The target is a BON domain-containing protein from Sinorhizobium.

Target sequence: MILVTHDPSRQNCQGSDSASLIASVRCAIASEVPFDVTNLSYRVLGDSIVIEGNVVKRSDAELIHRIAEDIAGQGRVIMRVGGINH

Starting nanobody, numbered sequentially along the chain: QVQLQESGGGLVQPGGSLRLSCAASGSGFSIITRGWYRQAPGKQREQVATILRSGNAFYADSVKGRFTISRDNAKNTVYLQMNSLKPEDTAVYYCNALSMDSYGRVDRSWGQGTQVTVSS

Computed backbone of the complex, before any changes:
Amino acid sequence: MILVTHDPSRQNCQGSDSASLIASVRCAIASEVPFDVTNLSYRVLGDSIVIEGNVVKRSDAELIHRIAEDIAGQGRVIMRVGGINH
Amino acid sequence: QVQLQESGGGLVQPGGSLRLSCAASGSGFSIITRGWYRQAPGKQREQVATILRSGNAFYADSVKGRFTISRDNAKNTVYLQMNSLKPEDTAVYYCNALSMDSYGRVDRSWGQGTQVTVSS
């Protein structure tokens, strides 16, 4: 049983089971980064999560990547992001 | 950078309990996530529990319902309460933290590891 807050903006920040992995990762990233990530897409590929889209800075992509690893597991995040500038 | 001090590992019988602690110190960064990983002999390191700045917690399926991660912000410390321990929980447990400095640089810090042994 995972203890979950009732904050509606983080409603999908539940469990780490395979059925909720995308929701957990999306929610963790949205709650922890200081920039807009609504343009990112998420899908499962085997035992990994793939995160696609565009970010402004390489450091933003790094933050997204490392947060996702804390949910999905080390080595289980595939980043397919590009930058508009920088 | 982030410095992590772990404690609480040891030898325990099956069905027993242990509480791990991880105190963070240092300045010039924001901690984004805190958590615990473990590595048993001959196995890959695996995520056990993660707590976000928001307070939301995530667990590996193998420990759900038995382990609880919590924090004390005043002491900058996270805890892992491990109940109903099984021999397969035997591993070196590593505290970790994901942090960001004022330039947006991200770093992951690890503790030295603490051995948890559940003897059958």

Every structure and every effect on binding described here is a computational prediction, not a measurement.

The double mutation T33D/L98G is expected to weaken binding greatly relative to the starting design. There, the binder's Thr33 in CDR1 hydrogen-bonds to target Asp70, and its Leu98 in CDR3 rests on target Arg66 and Ile67. The variant cannot be placed reliably on the target. Aspartate would bring a negative charge up to Asp70 and glycine would remove the leucine's packing surface, so either may be responsible.

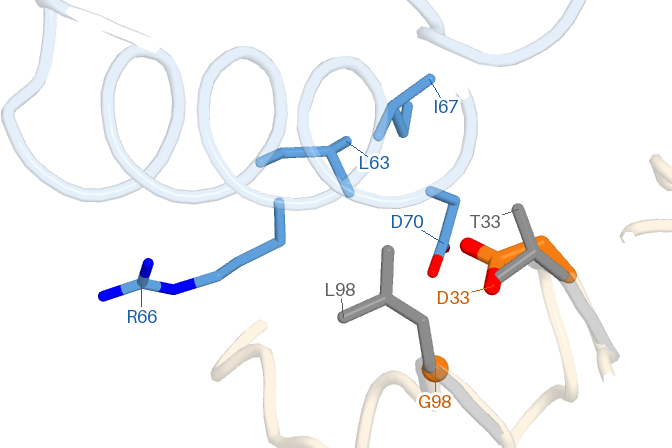
T33D/L98G laid onto the earlier pose near target Arg66, Ile67 and Asp70, with old side chains gray, new ones orange and target residues blue. Dashes in these pictures mark polar contacts in a single prediction; the description keeps to bonds found in a majority of the models.

I32F/R53H appears to leave predicted affinity higher, and becomes the running best. In the binder's CDR1, Ile32 touched target Leu63 and Ile67, whereas Phe32 touches only Leu63. In CDR2, His53 keeps a backbone hydrogen bond to target Glu32 but lacks the arginine's salt bridge and other hydrogen bonding to that residue. Elsewhere, binder Met100 gains contact with Leu63 and framework Tyr37 loses its hydrogen bond to Asp70. These contacts do not readily explain the gain, and neither mutation can be credited alone.

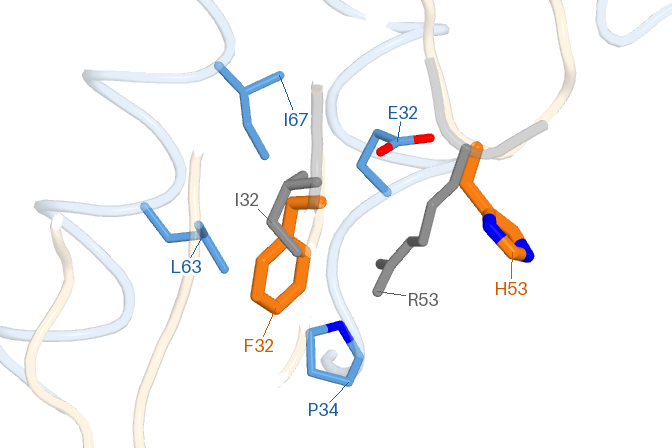
I32F/R53H with target Glu32, Pro34, Leu63 and Ile67.

The likely effect of N56Y is much weaker modelled binding. The binder's Asn56, in CDR2, only grazes target Gln11 and Cys13. Tyr56 instead lies against target Arg66, with the nanobody docked differently, which suggests that the original arrangement accommodates the large ring poorly.

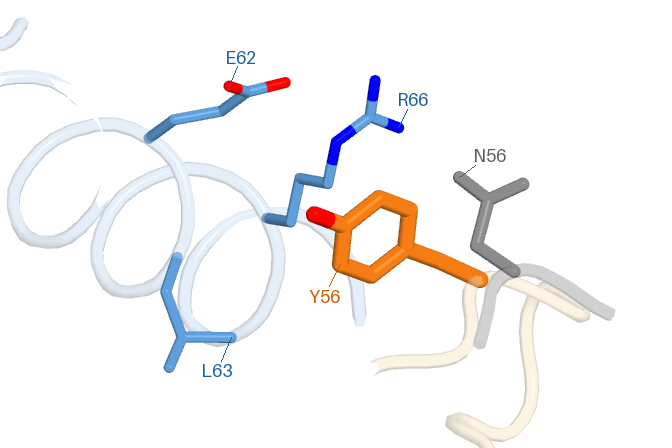
N56Y with target Glu62, Leu63 and Arg66, the old binder laid onto the new pose.

T33Y/R108Y is predicted to make the nanobody bind far worse. In the running best, binder Thr33 contacts target Ile67 and hydrogen-bonds to Asp70, while Arg108 in CDR3 forms a salt bridge with the same aspartate. No dependable complex emerges for the variant. Crowding at position 33 and loss of charge at 108 are both plausible causes.

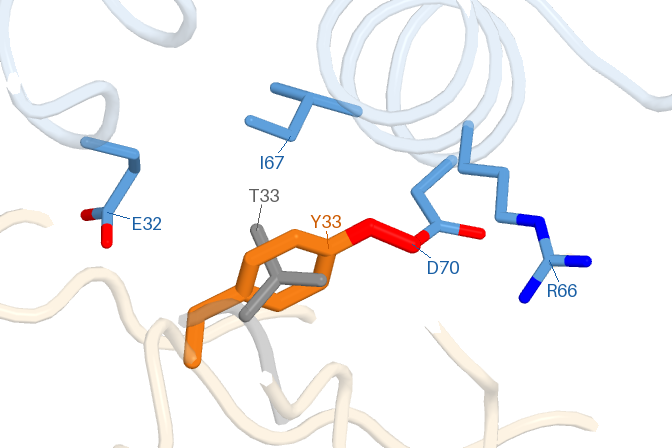
T33Y with target Glu32, Arg66, Ile67 and Asp70.

Set against the running best, L98F/R108K is markedly inferior in computed binding. Binder Leu98 had been seated on target Leu63, Arg66 and Ile67, with Arg108 paired to Asp70, but the variant's placement is uncertain. Both mutations preserve the general chemistry, so shape may matter: phenylalanine is bulkier than leucine, and lysine lacks arginine's broad hydrogen-bonding group.

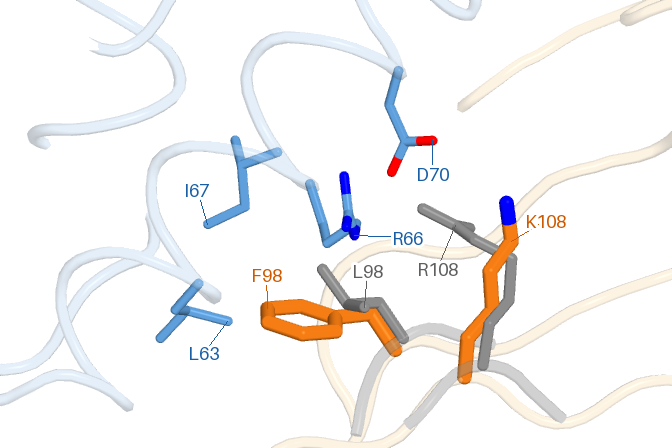
L98F/R108K laid onto the earlier pose, with target Leu63, Arg66, Ile67 and Asp70.

The expectation for T33K/F58Q is a severe weakening of binding. It replaces both the binder's hydroxyl partner for target Asp70 and the CDR2 ring that covers target Cys13, Ser24 and Ile71, and no trustworthy pose results. Lysine complements Asp70 in charge but may be too long for the site, while glutamine offers much less nonpolar surface than phenylalanine.

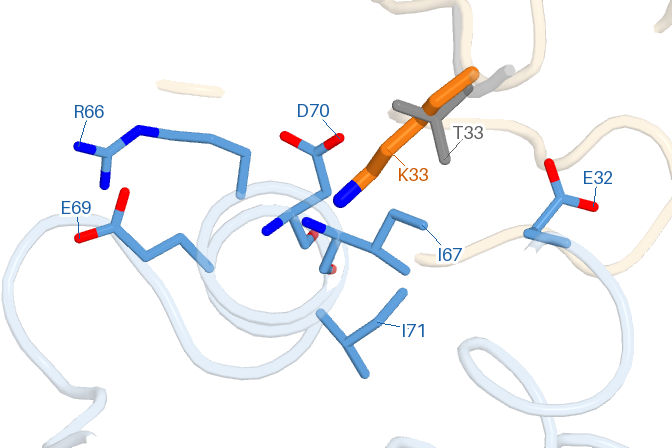
T33K laid onto the earlier pose, with target Glu32, Ile67, Glu69 and Asp70.

L52N seems to leave predicted affinity much lower. The binder's Leu52, in CDR2, sits against target Ala28 and Glu32, and the asparagine variant finds no well-defined position. As the two side chains are similar in size, the loss probably reflects a polar amide replacing a hydrocarbon contact.

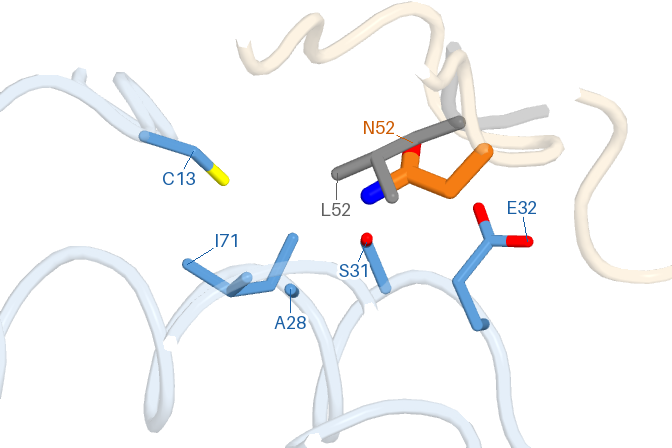
L52N laid onto the earlier pose, with target Ala28, Ser31, Glu32 and Ile71.

With F32V/R108D, the modelled effect is that binding gets far weaker. Binder Phe32 had rested on target Leu63 and Arg108 had paired with Asp70, whereas the variant has no reliable docking. Valine may fall short of the leucine, and aspartate would turn an attraction into a repulsion.

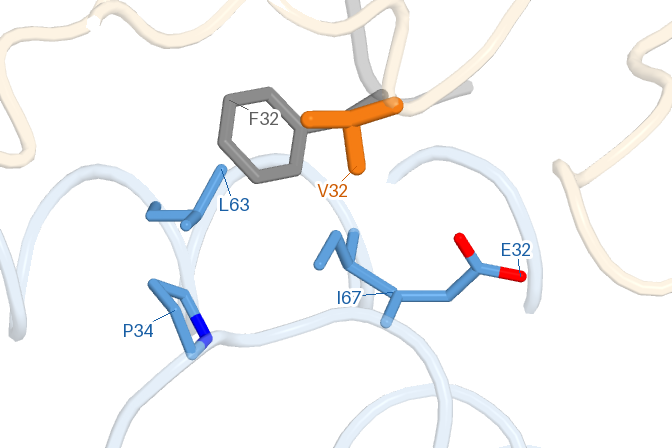
F32V with target Glu32, Pro34, Leu63 and Ile67.

T50R makes the nanobody a much poorer binder in the prediction. Its Thr50, in CDR2, lies against target Asp70, and Arg50 keeps that contact while adding a salt bridge. The contacts alone do not account for the loss. Possibly the long, charged side chain is costly to fit beside an aspartate already engaged by binder Thr33 and Arg108.

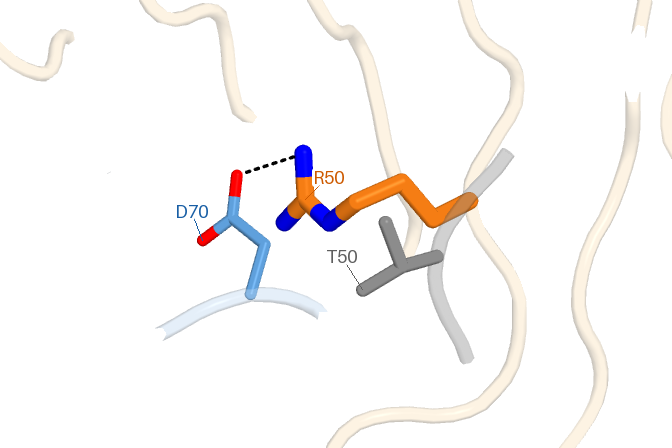
T50R with target Asp70.

Compared with the running best, F58L/R108H is far inferior in predicted binding. The pose shifts, and binder Leu58 keeps target Ile71 but trades Cys13 and Ser24 for Leu3. His108 offers Asp70 a hydrogen bond in place of the salt bridge, and binder Thr50 loses contact with that aspartate. The smaller side chain at 58 and the mostly neutral one at 108 could each contribute.

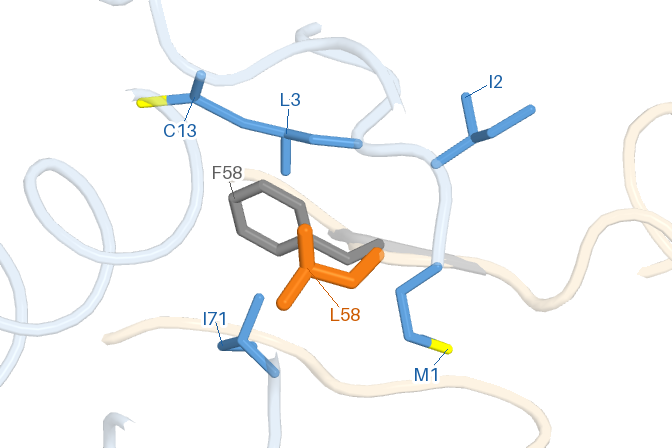
F58L with target Leu3, Cys13 and Ile71, the old binder laid onto the new pose.

F32L is expected to weaken binding substantially. Where binder Phe32 leaned on target Leu63, Leu32 only brushes that residue and Glu32. Binder Met100 also loses Leu63, and new contacts from Phe58 to target Ala28 and from Val106 to target Arg66 do not compensate. The ring appears to fill the space beside Leu63 better than leucine does.

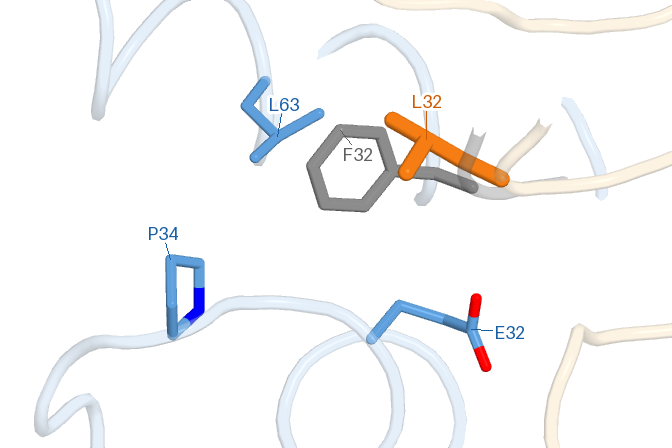
F32L with target Glu32, Pro34 and Leu63.

F58Y would seem to leave computed affinity about where it was. The binder's Tyr58 still covers target Ser24 and Ile71, although the contact with Cys13 lapses. The added hydroxyl appears to be tolerated without benefit, and the running best retains phenylalanine.

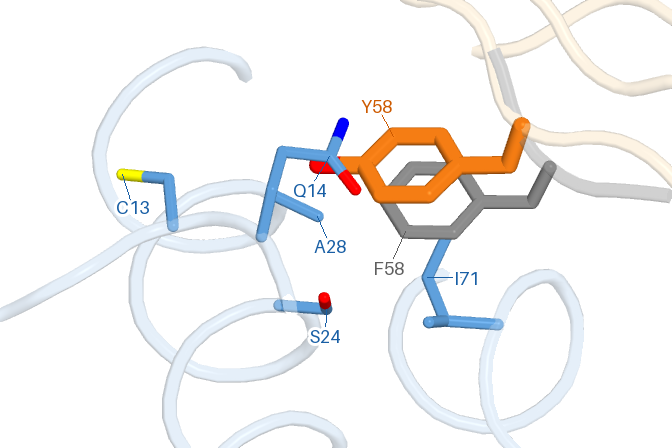
F58Y with target Cys13, Gln14, Ser24, Ala28 and Ile71.

The probable effect of F58Y/L98R is much weaker predicted binding. Binder Tyr58 now adds contacts with target Cys13, Gln14 and Ala28, including a hydrogen bond to the Cys13 backbone. Arg98 forms salt bridges with target Glu69 and Asp70, but gives up the leucine's packing on Leu63 and Ile67 and brings its charge close to Arg66. Binder Val106 moves from Leu63 to Arg66, while Phe32 reaches target Ile67 and Asp61 hydrogen-bonds to target Ser16. Since F58Y alone is roughly neutral, L98R is the likelier cause, with repulsion and lost hydrophobic contact perhaps outweighing the new interactions.

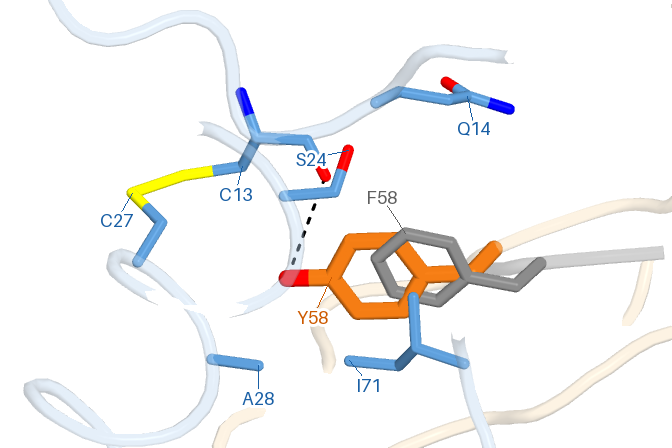
F58Y with target Cys13, Gln14, Ser24, Ala28 and Ile71.

T33V is modelled as making the nanobody bind far worse, and yields no credible complex. Valine has nearly the shape of the binder's Thr33 and could in principle still touch target Ile67, but it has no hydroxyl to offer Asp70. This points to that hydrogen bond as a key interaction.

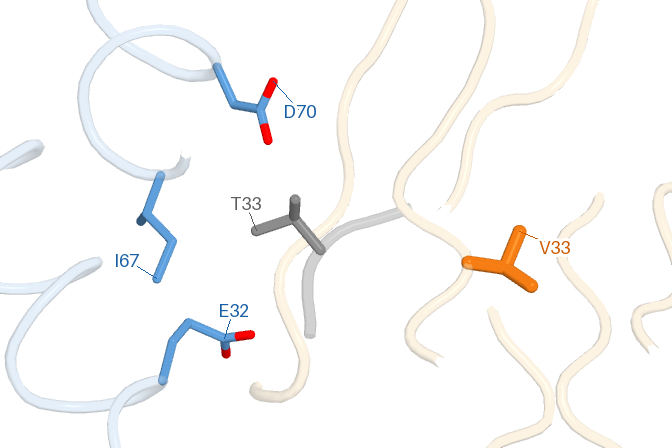
T33V laid onto the earlier pose, with target Glu32, Ile67 and Asp70.

Against the running best, L52Q proves greatly inferior in computed binding. With the binder's Leu52 no longer present to cover target Ala28 and Glu32, the docking is again unresolved. Glutamine reaches further than asparagine and fares similarly, supporting the inference that this site needs nonpolar character.

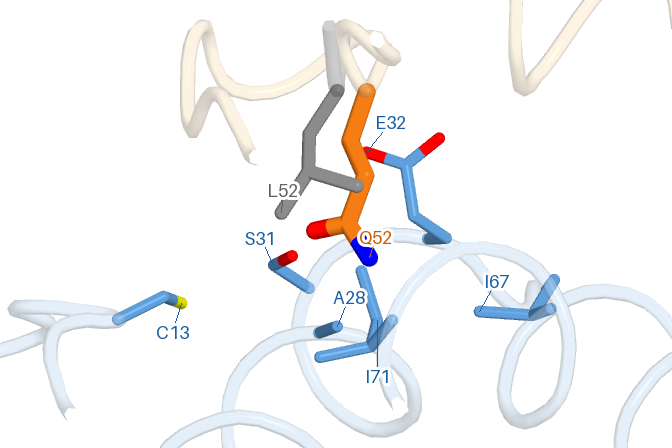
L52Q laid onto the earlier pose, with target Ala28, Ser31 and Glu32.

T50V/S54A is expected to strengthen binding, and both mutations enter the running best. Binder Val50 lies against target Asp70 as the threonine did, suggesting that a compact side chain suffices there without a hydroxyl. Further along CDR2, Ser54 had only skimmed target Ser31 and Glu32, whereas Ala54 makes a backbone hydrogen bond to Glu32. The loop may sit more closely, but the two mutations are not tested separately.

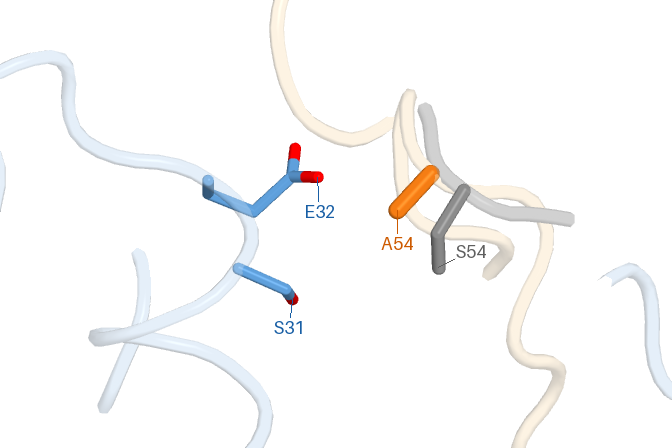
S54A with target Ser31 and Glu32, the old binder laid onto the new pose.

M100R appears to leave predicted affinity higher, and is carried forward. In the running best, the binder's CDR3 residue Met100 makes only glancing contact with target Ser59. Arg100 hydrogen-bonds to that serine and forms a salt bridge with Asp60, while the pose shifts and the backbone of binder Gly104 also bonds to Ser59. The arginine probably helps because it engages a new acidic partner while sacrificing little packing.

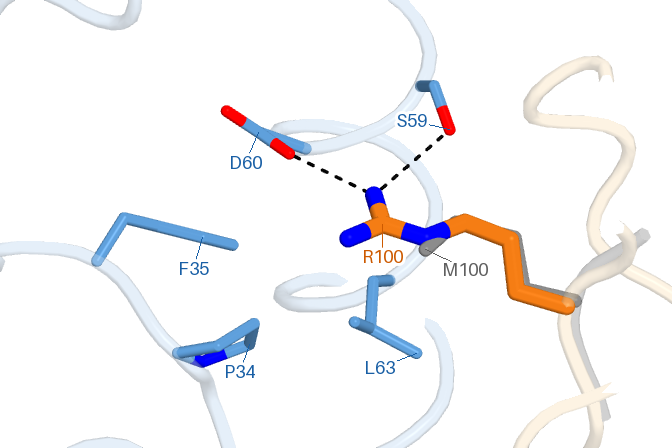
M100R with target Pro34, Phe35, Ser59, Asp60 and Leu63.

The best design overall carries I32F/T50V/R53H/S54A/M100R. Its predicted binding is far better than that of the starting nanobody, and its interface is modelled with confidence.

Final sequence: QVQLQESGGGLVQPGGSLRLSCAASGSGFSIFTRGWYRQAPGKQREQVAVILHAGNAFYADSVKGRFTISRDNAKNTVYLQMNSLKPEDTAVYYCNALSRDSYGRVDRSWGQGTQVTVSS

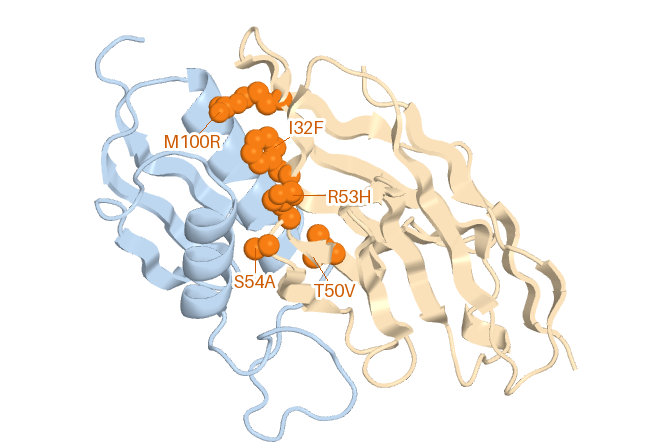
The whole final complex, with the target pale blue, the binder pale orange and side chains that differ from the start as orange spheres.

For this target, the predictions favor a binder that combines precise polar contacts with well-fitted hydrophobic ones. Along the target helix from Ser59 to Ile71, Asp70 is best met by the hydroxyl of binder Thr33, a compact residue such as valine at 50, and Arg108. Every variant replacing Arg108 fares much worse, although each also carries another mutation. Target Leu63 is covered by the binder's Phe32 ring, Leu98 and Val106, and target Ser59 and Asp60 suit an arginine at binder position 100.

On the target's other contacting helix, the predictions favor binder Leu52 against Ala28 and Glu32, backbone hydrogen bonds from binder His53 and Ala54 to Glu32, and phenylalanine or tyrosine at binder position 58 spanning target Ser24 and Ile71. The binder changes to avoid are loss of the hydroxyl at 33, polar amides at 52, leucine in place of the ring at 32, tyrosine at 56, and arginine at 50 or, probably, 98. A new salt bridge is not sufficient in itself: the added arginine that improves predicted binding reaches a previously unpaired acid from a position that was doing little.